The starting design is a 91-residue minibinder that lays its third and fourth helices against its target, a DUF4258 domain-containing protein.

Target sequence: MAIVERIKGSLKIIIWRRHARREAEDENISESMLEDALRKEFVLVEHYPQDPYGEGALVIVFIDGKPVHMVLSPRESLCYLVTVYVPDPARWDPTFTRRKRK

Starting binder: NSSRSRIDKKIVISALRRVAPQFGLPPDIEKDVIEAIREDENLKRFTDLRYLLESVLDDHEEFEDGQGSEVSFINAFLDRLEEKIEEEEAQ

Folding the sequences together gives this model.
Amino acid sequence: MAIVERIKGSLKIIIWRRHARREAEDENISESMLEDALRKEFVLVEHYPQDPYGEGALVIVFIDGKPVHMVLSPRESLCYLVTVYVPDPARWDPTFTRRKRK
Amino acid sequence: NSSRSRIDKKIVISALRRVAPQFGLPPDIEKDVIEAIREDENLKRFTDLRYLLESVLDDHEEFEDGQGSEVSFINAFLDRLEEKIEEEEAQ
Repeated sequence: MAIVERIKGSLKIIIWRRHARREAEDENISESMLEDALRKEFVLVEHYPQDPYGEGALVIVFIDGKPVHMVLSPRESLCYLVTVYVPDPARWDPTFTRRKRK
Repeated sequence: NSSRSRIDKKIVISALRRVAPQFGLPPDIEKDVIEAIREDENLKRFTDLRYLLESVLDDHEEFEDGQGSEVSFINAFLDRLEEKIEEEEAQ
């Protein structure tokens, strides 16, 4: 099953890693607004099939026009929200979906 | 925000040294990351640490982006750092 389909099926229960909560607080991002945005629509940015700590993906949502990146690690019935950050425009293209060249 | 305190660099470096071997970070790259942490005067948020680590690791081909190794390492490091901060606060 494709990672996007696995994520969509896992969003009933979202488990925030502790550092992800701190990251959201640091950026003044409402946790409930972020979860609502994620359940409505997200775009896959990168897929990490061979992560030592479990398959994951980088996705993007927009909160009041602000781009927000998240790493998600889906399980069968829940999804870990591993990290939350505002992507650096110096490192990402204008859509924040492709890395600028190294 | 002027009220945000800096992250304790000793705890940051301790977390880095714990996690780096688990991800096979070469010792010379680990030294470069530690030096960058010591030189940076604006480490207040976990996002600051993420940007710093991303900057240092971009110069090292041994840690390829496209396989998620950099992302996995940074996330594991931040998770360990948060755990250490919580341990210090509990004392």

On binder helix 3, F46 rests against target H19, R22 and E23, R50 pairs with target E23, and E54 and D58 form salt bridges with target R91. Helix 4 runs from target R91 and Y48 to target R18, H19 and R22. All structures and changes in binding described here are computed, not measured. Each variant is made from the template, the best design so far.

In R45A/V71I, the binder gives up an arginine that lies against target D26 and pairs with target E27, and enlarges a valine touching target Y48. The predicted interface is far less stable, and no reliable pose emerges. The lost salt bridge may matter, but its effect cannot be separated from that of the added bulk.

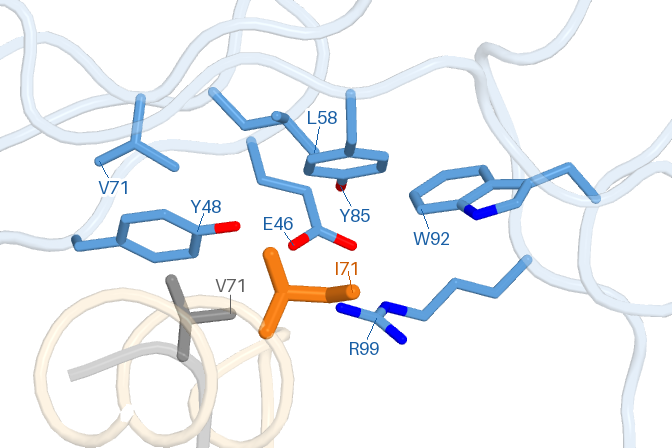
V71I near target E46, Y48 and Y85, with the old side chain gray, the new one orange and target residues blue. These views use one predicted model apiece and draw its polar contacts as dashes; the discussion ignores those that don't recur across predictions.

F23L/A76P changes a helix 1 phenylalanine resting on target P52 and a helix 4 alanine grazing target Y53. In the model, the pair seems strongly unfavorable to binding. The pose is uncertain; proline may distort helix 4, although removing the aromatic ring could also contribute.

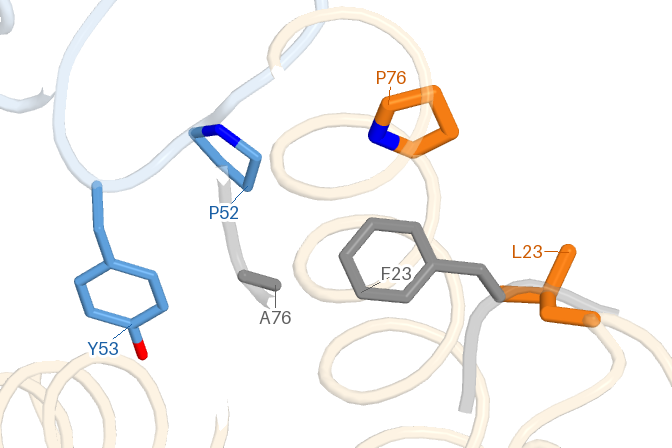
F23L/A76P beside target P52 and Y53.

L78H replaces a helix 4 leucine that leans on target H19. Computed against the template, the outcome is negative for binding. Without a dependable pose, one can only infer that a nonpolar side chain suits this spot better than a polar ring.

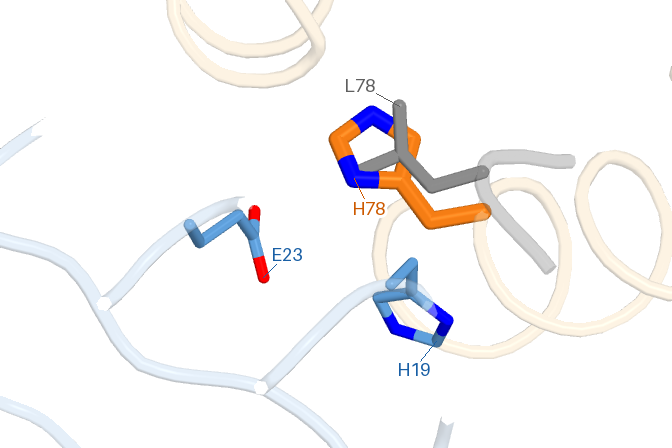
L78H with target H19 and E23.

T47R alters a helix 3 threonine hydrogen-bonded to target E27. With this mutation in the binder, predicted affinity rises sharply, and the variant becomes the template. R47 lies along target E27 and forms a salt bridge with it, while binder D65 gains contact with target R99. Arginine's reach and charge probably complement this acidic stretch of the target helix.

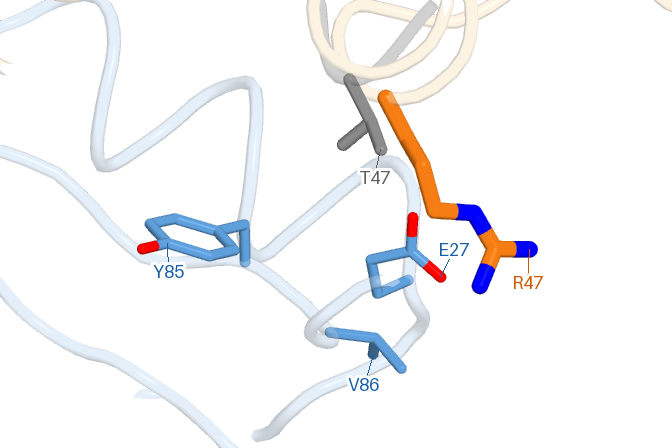
T47R with target E27, Y85 and V86.

L57H/E70K changes a helix 3 leucine with no lasting target contact and a helix 4 glutamate paired with target R91. So modified, the binder falls steeply in expected affinity and has no well-defined pose. Lysine may repel target R91, or histidine may disturb the binder's own packing.

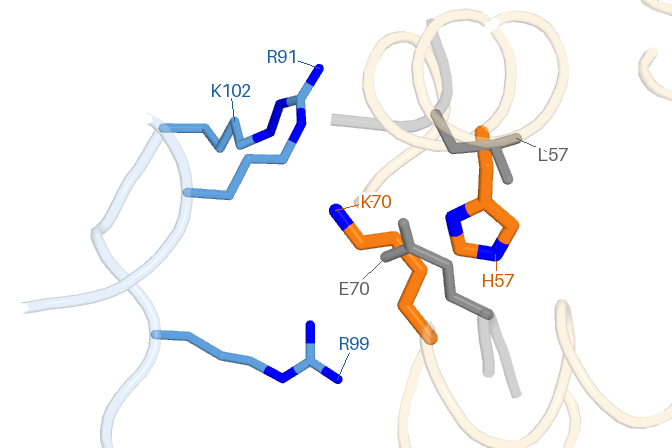
L57H/E70K with target R91, R99 and K102.

A76I enlarges the alanine that skims target Y53. The modelled interaction loses strength against the template. Isoleucine does pack against the tyrosine, and binder R4 approaches both target E25 and the like-charged target R22. Position 76 may favor a small residue, though the contacts give no clear explanation.

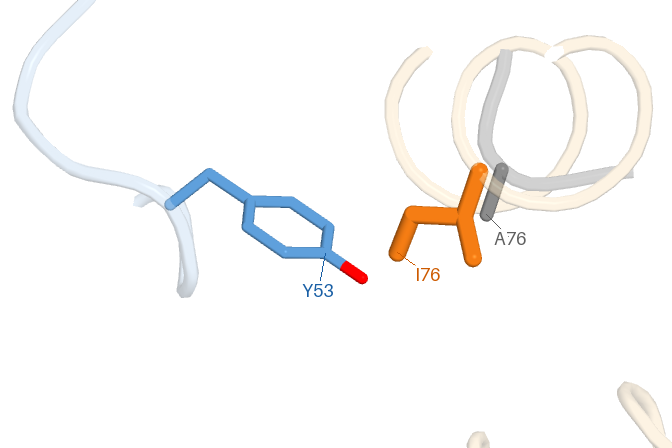
A76I beside target Y53.

D58S/V71A trims a helix 3 aspartate paired with target R91 and the valine on target Y48. The resulting interface is predicted to be much less stable, and its geometry is unresolved. Lost charge pairing, reduced nonpolar packing or both could be responsible.

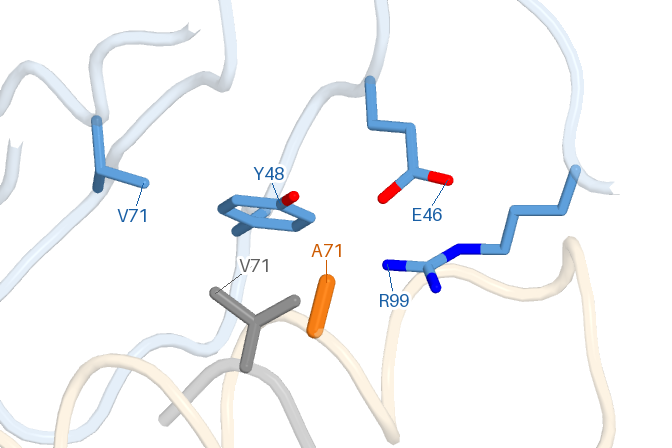
Binder V71A with target E46, Y48, V71 and R99.

Y51I removes a helix 3 tyrosine that hydrogen-bonds to the backbone of target V86 and lies against target P87 and D88. Placed in the template, it appears highly unfavorable to predicted binding. Isoleucine only brushes target D88; elsewhere, binder D79 loses its salt bridge to target R17 and binder D59 gains one to target K102. A short, branched side chain presumably cannot replace the flat ring and hydroxyl at this loop.

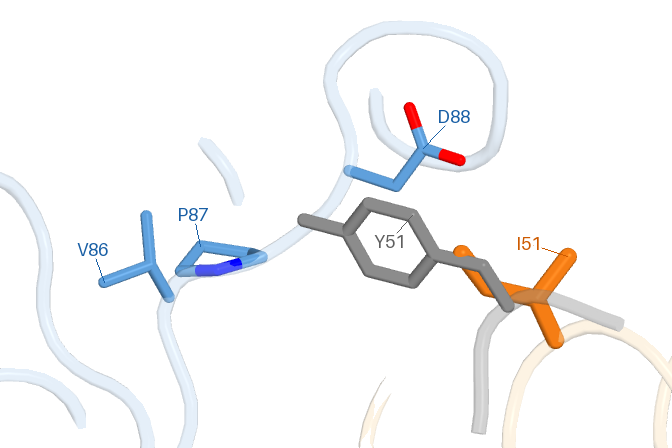
Y51I with target V86, P87 and D88.

E82A/E89Q neutralizes two helix 4 glutamates. E82 lies against target R18, H19 and R22 and pairs with the last, which E89 only grazes. The computed outcome is strongly negative for binding, with no trustworthy pose. Lost packing at position 82 is one possible cause, and weaker attraction to the target arginines is another.

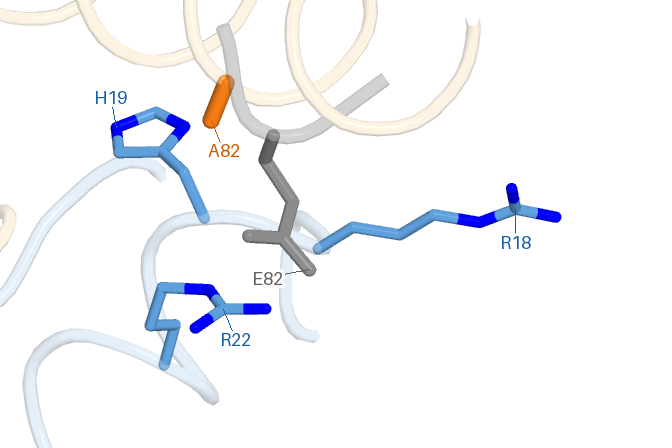
E82A, laid onto the earlier design's pose, with target R18, H19 and R22.

Q67P/E82Q turns the same E82 into an amide and replaces a glutamine early in helix 4 that has no regular target partner. With both mutations, predicted affinity rises, and this variant becomes the template. P67 meets target R99 in place of binder D65, while Q82 keeps the glutamate's packing without its salt bridge. That bridge thus seems dispensable here, although neither mutation can be credited alone.

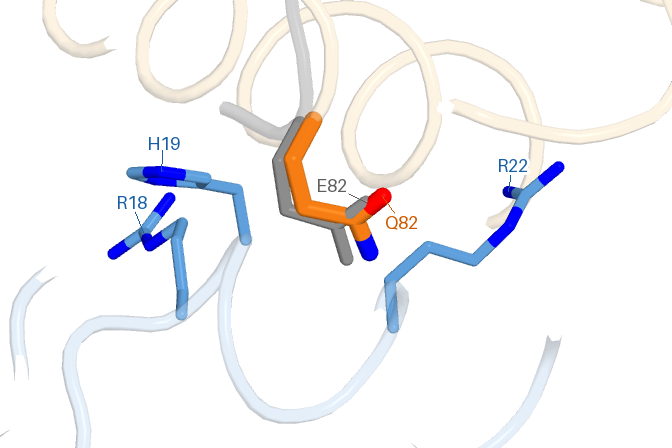
E82Q with target R18, H19 and R22.

F46Y/E70Q adds a hydroxyl to the ring seated against target H19, R22 and E23, and neutralizes E70, which has no persistent target contact in this template. The modified binder's expected affinity drops sharply. No pose can be assigned with confidence. The hydroxyl may fit poorly against the target helix, but E70Q could share the blame.

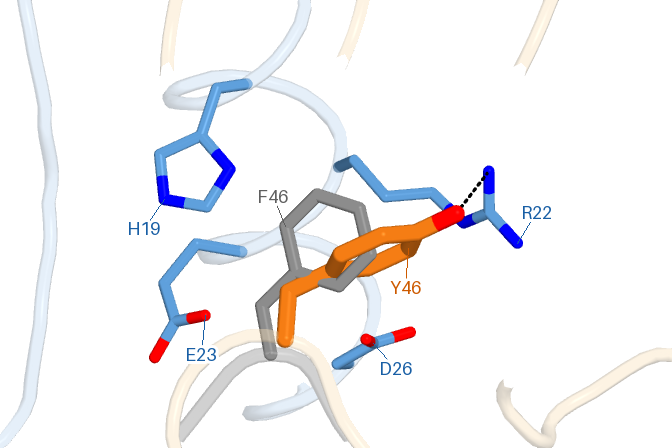
F46Y with target H19, R22, E23 and D26.

I85E puts an acid in place of a helix 4 isoleucine that scarcely reaches target R22. The computed interaction is weaker than the template's. E85 forms a salt bridge with that arginine, but binder R4 loses its bridges to target E25 and D26. The new pair may cost more in neighboring contacts than it returns.

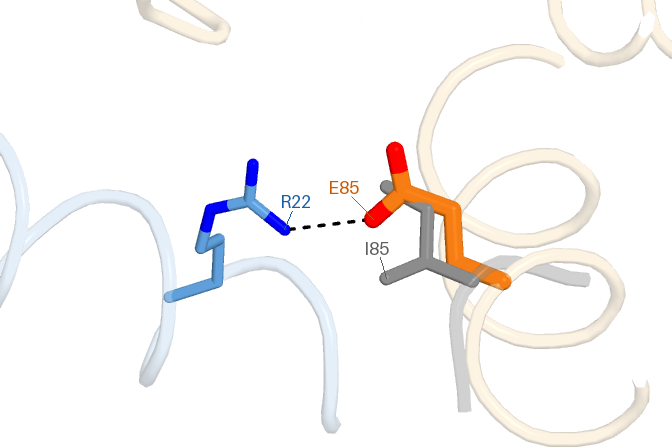
I85E beside target R22.

V71Q exchanges the binder valine on target Y48 for a longer, polar residue. The modelled interface is about as stable as before, and the template is retained. Q71 hydrogen-bonds to target Y85 and R91 and touches target W92, but the pose shifts and binder R50 loses its salt bridge to target E23. Gains and losses plausibly cancel.

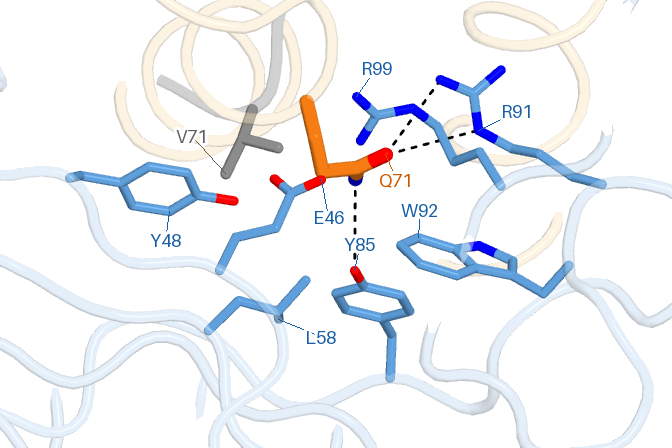
V71Q with target Y48, Y85, R91 and W92.

E54D/E61Q shortens a helix 3 glutamate lying against target R91, near the like-charged target D88, and neutralizes a loop glutamate paired with target K102. The combination seems unfavorable to binding in the prediction. D54 and Q61 retain only glancing contact with their basic partners, suggesting that reach at the first position, charge at the second, or both are useful.

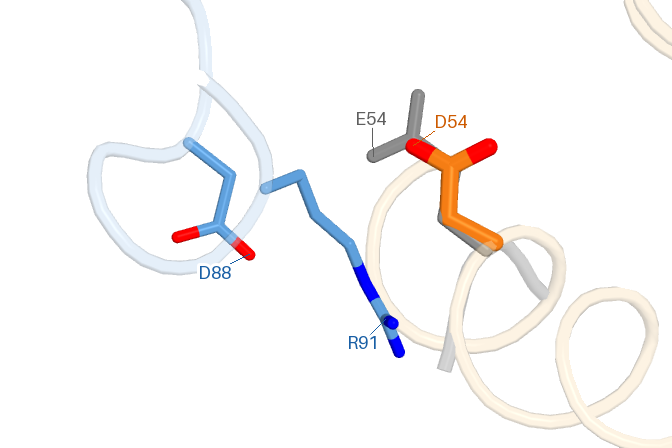
E54D with target D88 and R91.

V71Q/N75A again replaces the valine on target Y48, and also shrinks a helix 4 asparagine resting on target V82 and T83. Computed against the template, the outcome is positive for binding, and both mutations are carried forward. Q71 lies against target Y85, while A75 keeps contact with target V82 and makes a backbone hydrogen bond to target H19. Since V71Q alone is neutral, the gain probably comes from N75A, by itself or together with the glutamine. A smaller side chain may let the helix settle closer.

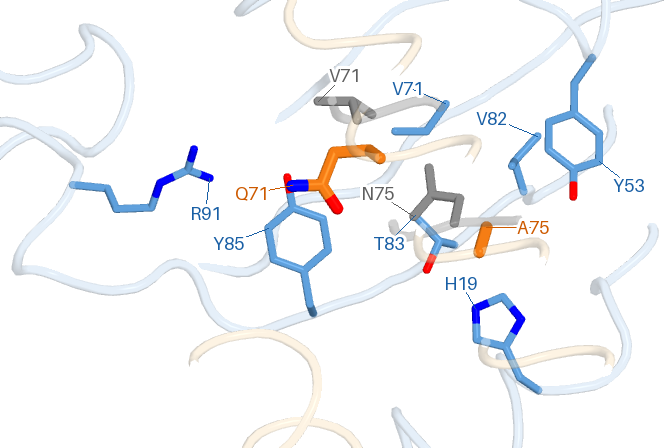
V71Q/N75A with target H19, V82, T83 and Y85.

N1K/Q82V changes the binder's first residue, which has no stable target contact, and the glutamine against target R18 and H19. With these mutations, predicted affinity falls. K1 remains unengaged and V82 touches target R18, H19 and R22. Binder E86 and E89 gain salt bridges to target R22, while binder R4 loses those to target E25 and D26. This exchange resembles the one with I85E and may be similarly costly.

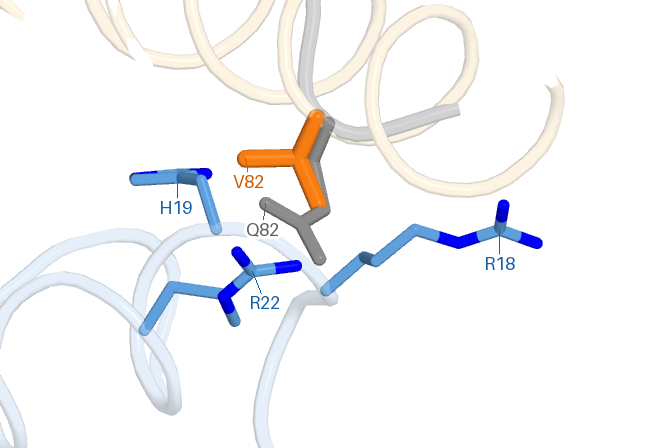
Q82V with target R18, H19 and R22.

D79E lengthens a helix 4 aspartate that pairs with target R17 and hydrogen-bonds to the backbone of target R18 and H19, as well as to the histidine's side chain. Through this mutation, the binder's computed affinity falls steeply. E79 keeps the salt bridge but loses the hydrogen bonds. The extra methylene probably carries the carboxylate out of a site where position matters as well as charge.

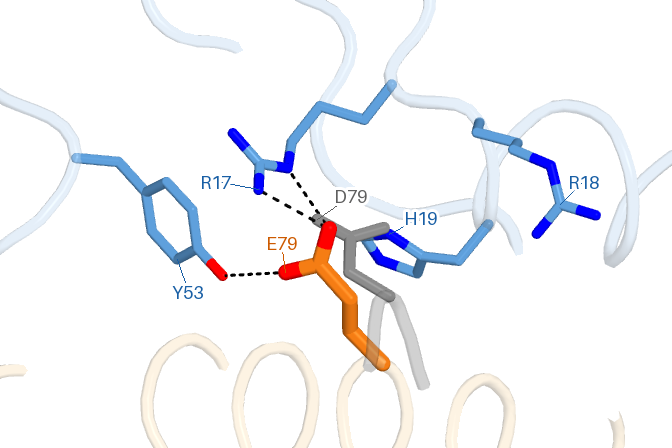
D79E with target R17, R18, H19 and Y53.

S55G removes a helix 3 side chain that makes no sustained contact with the target. The predicted interaction keeps roughly the strength of the template, and the mutation is not adopted. Glycine is equally unengaged, which suggests that this position contributes little to recognition.

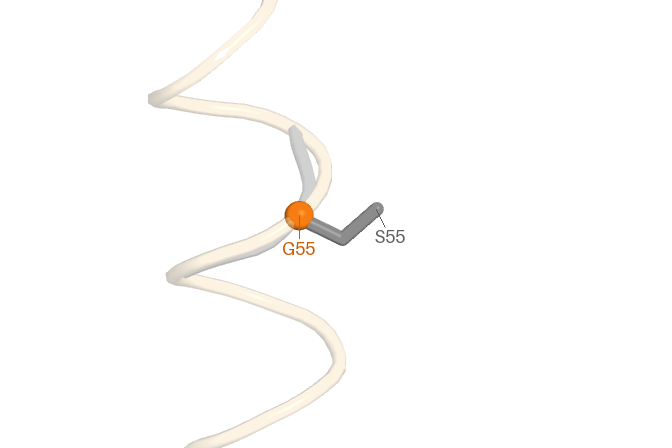
S55G, with no target residue close enough to be drawn.

The best design overall is T47R/Q67P/V71Q/N75A/E82Q, which has a confidently modelled interface and is predicted to bind far better than the starting design.

Final binder: NSSRSRIDKKIVISALRRVAPQFGLPPDIEKDVIEAIREDENLKRFRDLRYLLESVLDDHEEFEDGPGSEQSFIAAFLDRLQEKIEEEEAQ

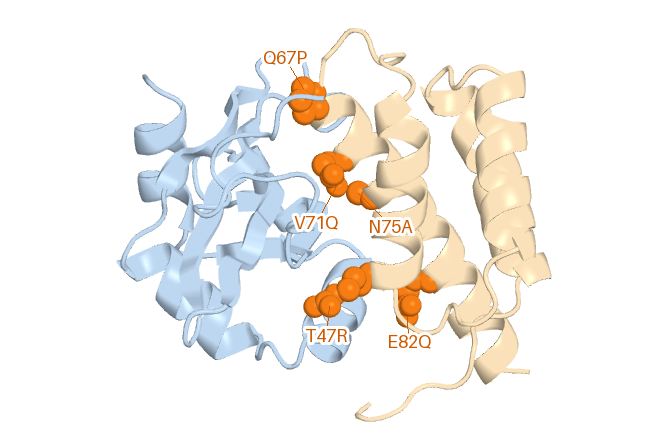
The final complex, with the target pale blue, the binder pale orange and side chains that differ from the start as orange spheres.

The predictions favor a binder that matches this target's charged patches with side chains of suitable length. On helix 3, that means arginine at 47 for target E27, alongside R50 for target E23, and tyrosine at 51 for the target loop from V86 to D88. On helix 4, it means aspartate at 79 for target R17 to H19, leucine at 78, and alanine at 75 and 76, with A75 tested only alongside Q71. Evidence from paired mutations more tentatively supports phenylalanine at 46, proline at 67 with glutamine at 82, and the original acids at 54, 58 and 70 around target R91.

The predictions disfavor lengthening binder D79, trading the ring at 51 for a branched aliphatic group, and placing histidine at 78 or bulk at 76. They also give little reason to add salt bridges to target R22 when binder R4 loses its hold on target E25 and D26 in return.